# Tuning a nanobody against an ESAT-6-like protein

A glutamine on a helix of the target, an ESAT-6-like protein from Crossiella, lay within reach of all three binding loops of the starting nanobody. All structures and binding outcomes here were predicted by computer, and none was measured.

Target sequence: MSGQIHGAVSGIAQTGTAATNIAQSIDGHRQRATAQADALSGAWEGQAKVSFDQAFDNWVTGVQRVVASLTELGENVTFASRTYEQQDQDSASGFAGLTSH

Starting nanobody: EVQLLESGGGLVQPGGSLRLSCAASGRTSYISSMGWFRQAPGKGREFVATIAILLDSTYYGDSVKGRFTISRDNSKNTAYLQMNSLRAEDTAVYYCAASTIVGKVLTPESDYDYWGQGTQVTVSS

Computed backbone of the complex, before any changes:
């Protein structure tokens, strides 16, 4: 019984860590794309540049929101696994903050 | 493309309090974190605190934890550093800094792309 519970809790914690690692990888790719876009932006002028910069800014903020959400998901999953494991040991009442914090 | 302007520095007695402000202007939609560093005379720049705007999470340097609080006002693109229980060793130029990085804790200077000019804080009797 306890071995199955610990195995499931460990798997949940690993999923949380994977989510935060993926979030960091995505932001790394975003940072590289930003560097390339900055180099390109310096090479041209006019309305096409303005339109590109606006679209790229929108893309950047969208990626940042995805990274933030995935980071928060990973941390919430990791926190839940620790809370669940503690409850098994202490008979404490249920999870707090899974849907809010 | 982002300008940071610090304010609120000054002279205060040991045990006193100060609140620093940092207003960001320009292309601020990218700013995902704001933080504070300080540089005492003859020393390198030291991390003080950071707030991750999208995650609304905070991190503090060990020397200020429990005494300083970082916060923000999104409607004004402004970060604040409330400094309580000030000590002589808190005397420094305090710099506001901003970053576009998301998903990790930003303590090294190299993670921050934008910097203010600094505001002097002096703790002396």
């Amino acid at each position: 019984m306890s071995g199955q519970i610990h195995g499931a809790v460990s798997g949940i914690a690993q999923t949380g860590t994977a989510a935060t690692n993926i979030a960091q990888s995505i932001d790394g790719h975003r940072q590289r794309a930003t560097a390339q876009a900055d180099a390109l932006s310096g090479a041209w002028e006019g309305q096409a540049k303005v339109s590109f910069d606006q679209a790229f800014d929108n893309w950047v903020t969208g990626v940042q929101r995805v990274v933030a959400s995935l980071t928060e998901l990973g941390e919430n999953v990791t926190f839940a696994s620790r809370t669940y494991e503690q409850q098994d040991q202490d008979s404490a009442s249920g999870f707090a903050g899974l849907t809010s914090h | 493309e982002v300008q940071l302007l610090e304010s609120g520095g000054g002279l205060v007695q040991p045990g006193g309090s100060l609140r620093l402000s940092c207003a960001a202007s320009g292309r601020t939609s990218y700013i995902s974190s704001m933080g504070w560093f300080r540089q005492a005379p003859g020393k390198g720049r030291e991390f003080v605190a950071t707030i991750a705007i999208l995650l609304d999470s905070t991190y503090y340097g060990d020397s200020v934890k429990g005494r300083f609080t970082i916060s923000r006002d999104n409607s004004k693109n402004t970060a604040y550093l409330q400094m309580n229980s000030l000590r002589a060793e808190d005397t420094a130029v305090y710099y506001c800094a901003a970053s576009t990085i998301v998903g990790k804790v930003l303590t090294p200077e190299s993670d921050y792309d934008y910097w203010g000019q600094g505001t002097q804080v002096t703790v002396s009797s």

Residues are numbered sequentially along each chain, without an antibody scheme. That central glutamine was the target's Q64. Beside it, the nanobody's CDR1 reached D57 and V60, CDR2 reached A68, and CDR3 extended to Q24, D27, R30 and Q31. Every mutation was made in the nanobody, and each mutant was built on and compared with the current lead, initially the starting design.

## Y30I/T100Y

In CDR1, Y30 rested against the target's D57 and V60 and made a backbone hydrogen bond to Q64. In CDR3, T100 hydrogen-bonded to the target's R30 and Q64. With isoleucine and tyrosine in their places, the mutant ranked far worse, and no reliable complex emerged. Tyrosine may have crowded the polar site around position 100, but the mutations could not be judged separately.

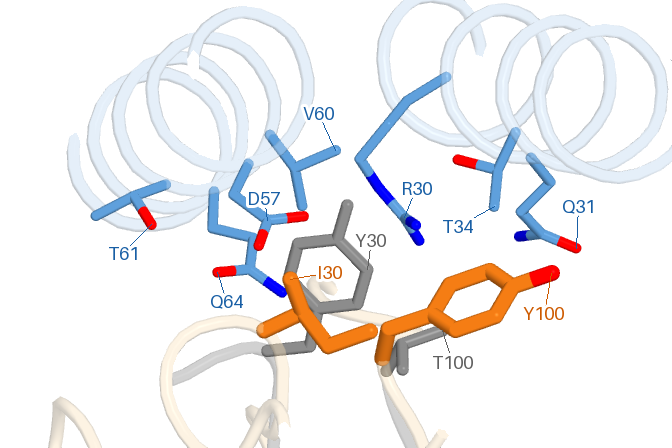
Y30I/T100Y near target R30, D57, V60 and Q64, with old side chains gray, new ones orange and target residues blue. Throughout, dashed lines are the polar contacts of just the one model drawn; some don't hold up in repeat predictions, and the text doesn't count them.

## Y30V/G103S

Valine replaced the same tyrosine, while serine replaced CDR3's G103, which had a backbone hydrogen bond to the target's Q24. Computed binding went down sharply, leaving the nanobody's placement uncertain. A short hydrophobic side chain plausibly offered little to the acidic D57, although the serine may also have contributed.

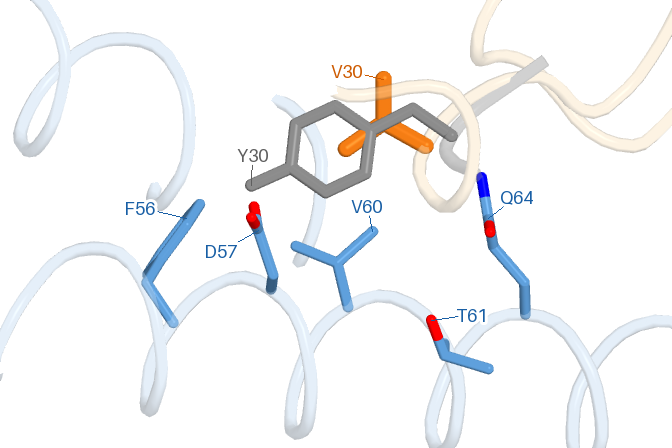
Y30V beside target D57, V60 and Q64.

## Y30R/T100S

Y30, lying against the target's D57 and V60, became arginine, and T100, bonded to the target's R30 and Q64, became serine. The modelled interface improved, and this mutant became the current lead.

The new arginine formed salt bridges with D38 and D57 and kept the backbone bond to Q64, while the nanobody's R27 gained a salt bridge to D53. S100 preserved threonine's hydrogen bonds. Matching positive charge to this acidic patch was the likeliest benefit, though neither mutation was tested alone.

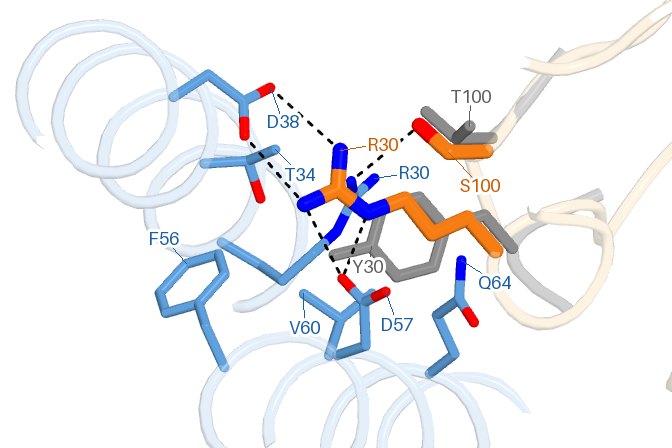
Y30R/T100S among target R30, D38, D57 and Q64.

## S29R/G103L

S29 in CDR1, which only grazed the target's D57, T61 and Q64, was changed to arginine. G103, bonded to Q24, was changed to leucine. The pair was computed to be strongly unfavorable and yielded no trustworthy binding geometry. Either larger side chain might have displaced its loop, but the contacts did not settle the cause.

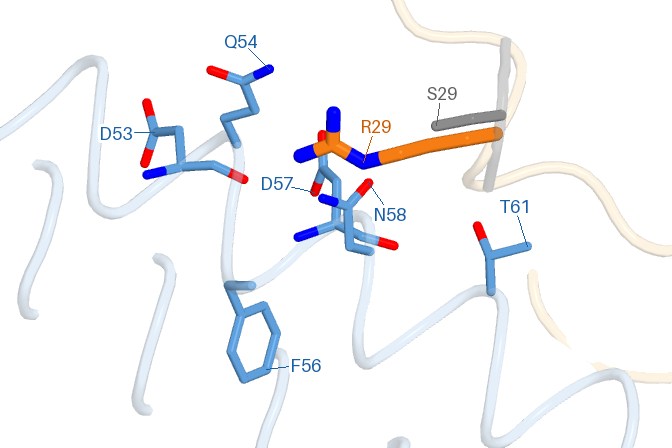
S29R, overlaid on the earlier design's pose, near target D53, D57, N58 and T61.

## L55F

L55 in CDR2 sat against the target's A68, and phenylalanine kept the position hydrophobic while enlarging it. The mutant ranked far worse and could not be docked with confidence. A rigid aromatic ring probably fitted this helix surface less well than leucine's branched chain.

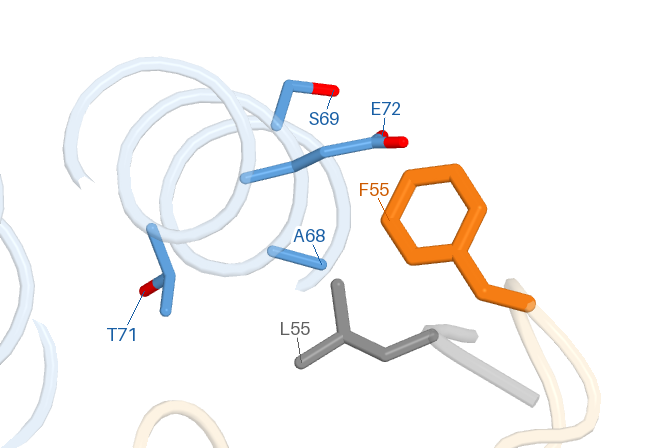
L55F beside target A68, T71 and E72.

## S29Y/L54M

Tyrosine took the place of S29, at the fringe of the target's D57, T61 and Q64. Methionine replaced CDR2's L54, which leaned on Q64, R65 and A68. The modelled interface deteriorated severely, with no dependable arrangement of the chains. Ring bulk at 29 or the loss of leucine's shape at 54 could have been responsible.

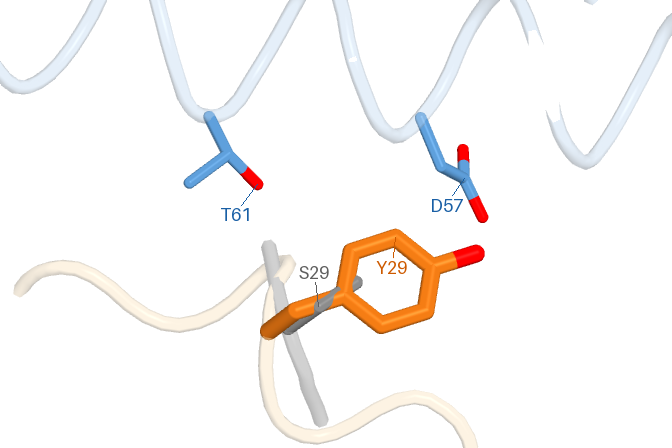
S29Y, overlaid on the earlier design's pose, near target D57 and T61.

## R27L

R27 in CDR1 lay against the target's D53 and D57 and formed salt bridges with both. Substituting leucine sent computed binding steeply down, and no convincing complex remained. Leucine cannot pair with a carboxylate, so the loss suggested that hydrophobic contact was no substitute for those salt bridges.

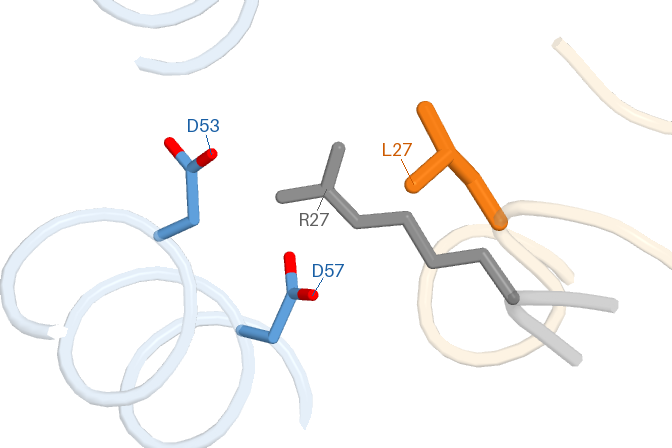
R27L facing target D53 and D57.

## V102M/G103S

V102 in CDR3 nestled against the target's Q64, V67 and A68, with a backbone hydrogen bond to D27. It became methionine, and its neighbor G103, bonded to Q24, became serine. This mutant ranked worse.

M102 kept valine's contacts, but S103 had no lasting contact with the target. The nanobody's R30 and S100 lost their backbone bonds to Q64, while S29 and S32 gained bonds to it and R30 met T34. The loops seemed to have shifted, with the new contacts failing to repay the losses.

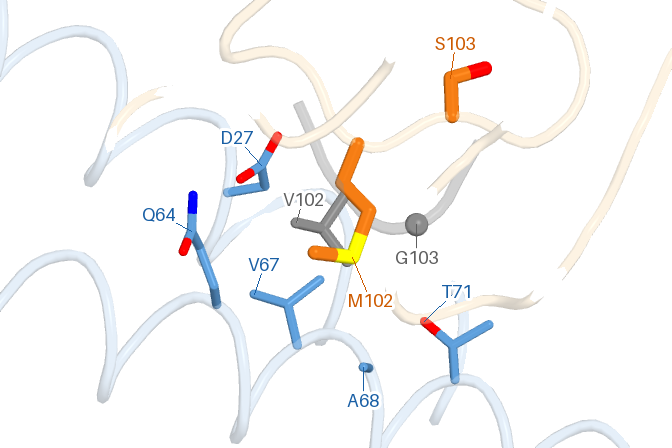
V102M/G103S with target D27, Q64, V67 and A68.

## R27N

R27, the partner of the target's D53 and D57, was next replaced by asparagine, which is polar but short and neutral. The mutation was computed to be highly unfavorable, and the binding mode became uncertain. Together with R27L, this implied that the position needed arginine's charge, its reach, or both.

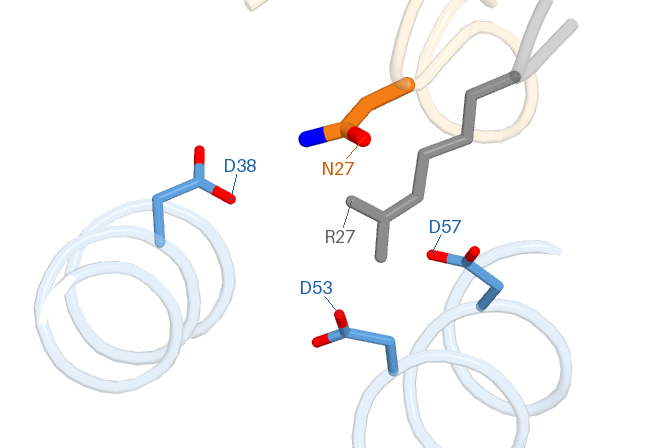
R27N near target D38, D53 and D57.

## K104F

K104 in CDR3, which merely brushed the target's Q24, was exchanged for phenylalanine. Computed binding fell a long way, and no credible complex was found. The lysine's slight contact did not explain so large an effect, though positive charge may have mattered with the target's E75 nearby.

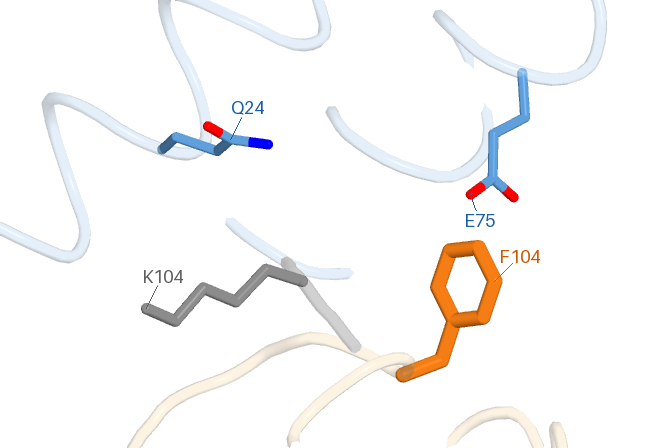
K104F, overlaid on the earlier design's pose, with target Q24 and E75.

## R30L/S32T

Leucine replaced the nanobody's R30, which bridged to the target's D38 and D57 and had a backbone bond to Q64. Threonine replaced S32, a CDR1 residue in faint contact with Q64. The mutant ranked far below the current lead and lacked a well-defined docking position. Removing the salt bridges was the more obvious suspect, although threonine's added methyl group could not be excluded.

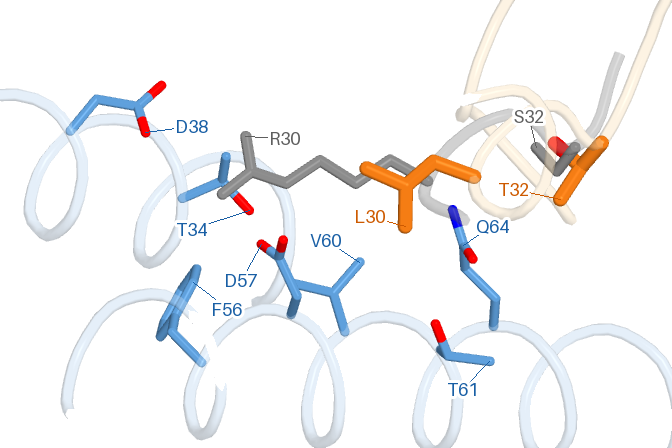
R30L/S32T near target D38, D57 and Q64.

## S29G/S100Y

S29, lightly touching the target's D57, T61 and Q64, became glycine, and S100, hydrogen-bonded to the target's R30 and Q64, became tyrosine. The modelled interface deteriorated drastically, and its geometry was unreliable. Both mutants with tyrosine at 100 had now fared badly, hinting at limited room there, though glycine might also have loosened CDR1.

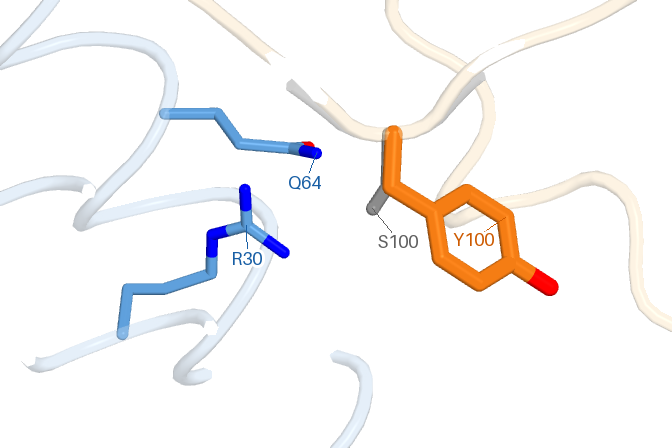
S100Y beside target R30 and Q64.

## S29K/V102I

Lysine was placed at the lightly engaged S29, and isoleucine at V102, which contacted the target's D27, Q64, V67 and A68. Computed binding was essentially unchanged, so the current lead stayed.

K29 lay along D57 and T61 and hydrogen-bonded to N58 and Q64, and the nanobody's S32 also bonded to Q64. I102 pressed more against D27 but left A68. Meanwhile, the nanobody's R30 and S100 lost their backbone bonds to Q64, and R27 lost its close fit against D57. Gains and losses apparently cancelled.

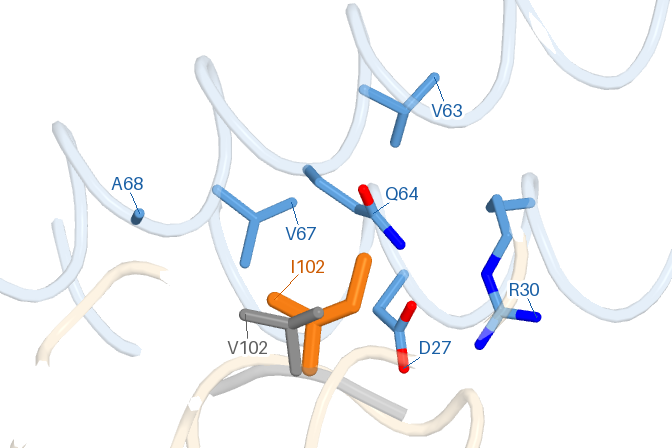
V102I among target D27, Q64, V67 and A68.

## R30K/I101L

Both mutations were conservative: lysine for the nanobody's R30, which paired with the target's D38 and D57, and leucine for CDR3's I101, which rested on Q31. The mutant ranked far worse, without a dependable complex. Lysine may have been unable to span the aspartates as arginine's broad guanidinium group did, or leucine's different branching may have disturbed CDR3.

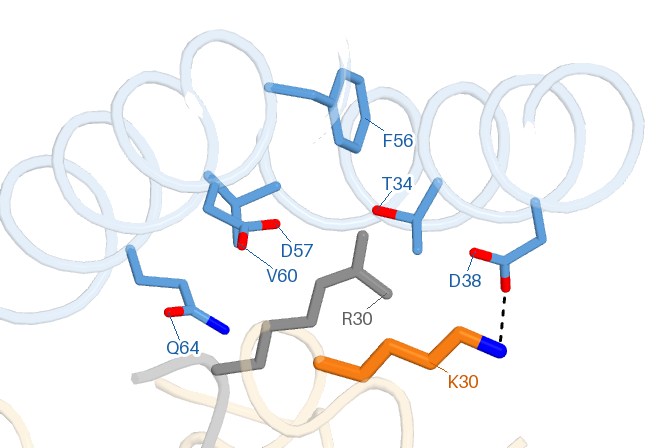
R30K near target D38, D57 and Q64.

## L54N

L54 lay against the target's Q64, R65 and A68, and asparagine offered a polar side chain of similar size. Computed binding dropped heavily, and the nanobody could not be placed reliably. The position probably needed a well-fitted nonpolar group, since even glutamine and arginine present hydrocarbon stems to rest against.

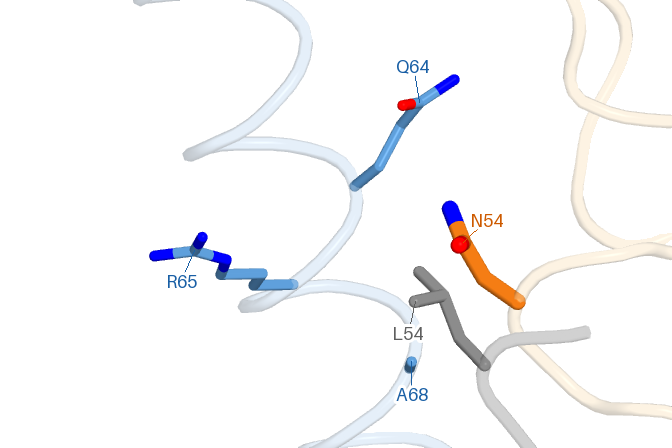
L54N beside target Q64, R65 and A68.

## G103Q/P108S

G103, with its backbone bond to the target's Q24, became glutamine. P108, a CDR3 residue with no persistent target contact, became serine. The mutant ranked better and took over as the current lead.

Q103 only skimmed Q24, and S108 stayed off the target. Elsewhere, the nanobody's K104 gained a salt bridge to E75, L55 met T71 and V102 settled against D27, while R27 eased away from D57 and L54 from A68. The benefit was probably indirect, through a repositioned CDR3, and could not be assigned to either mutation. Glycine was evidently not essential at 103.

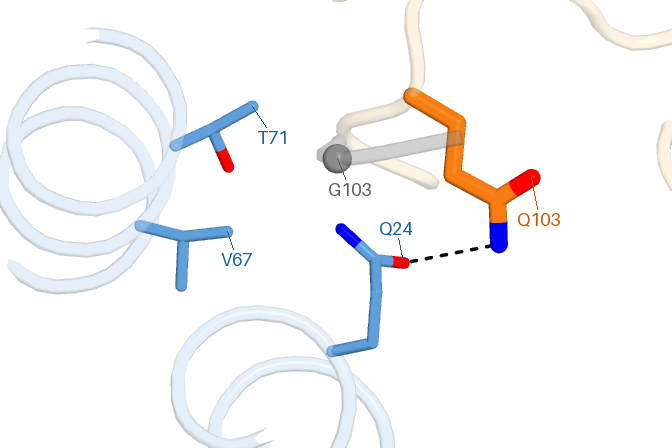
G103Q with target Q24, V67 and T71.

## K104R

K104 now lay against the target's E75 and formed a salt bridge with it. Changing it to arginine was computed to be favorable, and the mutation was carried forward. R104 made the same kinds of contact, so the contacts alone did not explain the gain. Its guanidinium group may have engaged the carboxylate with better geometry.

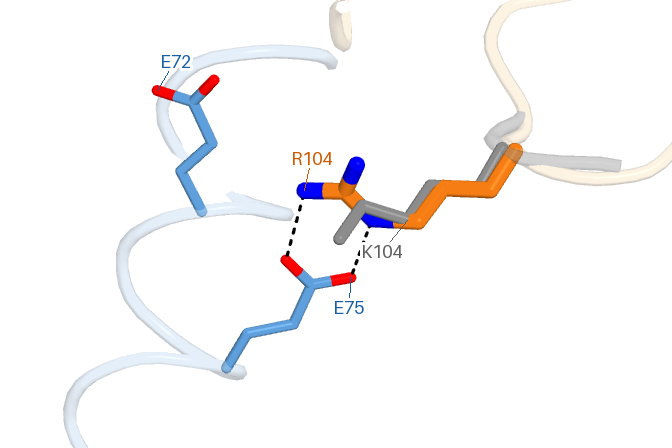
K104R beside target E72 and E75.

## The final design

The best design carried Y30R/T100S/G103Q/K104R/P108S. It ranked far better than the starting nanobody, and its interface was predicted with confidence.

Final nanobody: EVQLLESGGGLVQPGGSLRLSCAASGRTSRISSMGWFRQAPGKGREFVATIAILLDSTYYGDSVKGRFTISRDNSKNTAYLQMNSLRAEDTAVYYCAASSIVQRVLTSESDYDYWGQGTQVTVSS

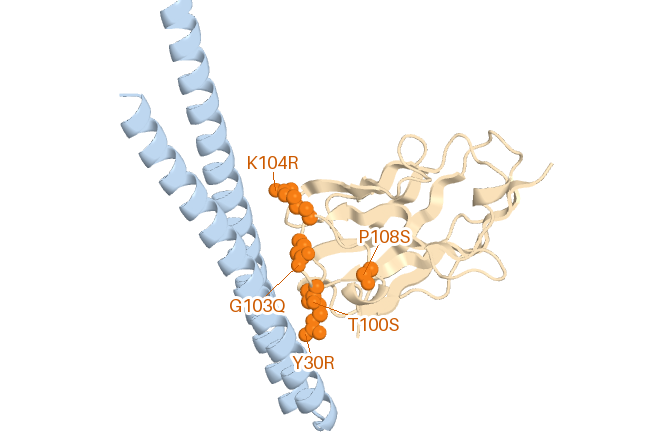
The whole final complex, with the target pale blue, the nanobody pale orange and side chains that differ from the start as orange spheres.

## What this target wants from a binder

The predictions favored arginines facing the acidic patches on either side of the target's Q64. In the final model, the nanobody's R27 and R30 both paired with D38 and D57, R27 also rested on D53, and R104 paired with E75. The nanobody's E1 remained near the like-charged D38, a possible liability that was never tested.

Between those patches, the predictions favored a close fit from modestly sized nanobody residues. L54 covered Q64, L55 covered A68, T71 and E72, and I101 met Q31. Valine at 102 fitted against D27, Q64, V67 and A68, with isoleucine tolerated in one pairing. A small hydroxyl-bearing residue suited position 100, bonding to the target's R30 and Q64, and Q103 ended up hydrogen-bonded to Q24.

The clearest changes to avoid, each computed to be strongly unfavorable alone, were leucine or asparagine at 27, asparagine at 54, and phenylalanine at 55 or 104. Paired mutations also argued, less firmly, against aliphatic residues or lysine at 30 and tyrosine at 100.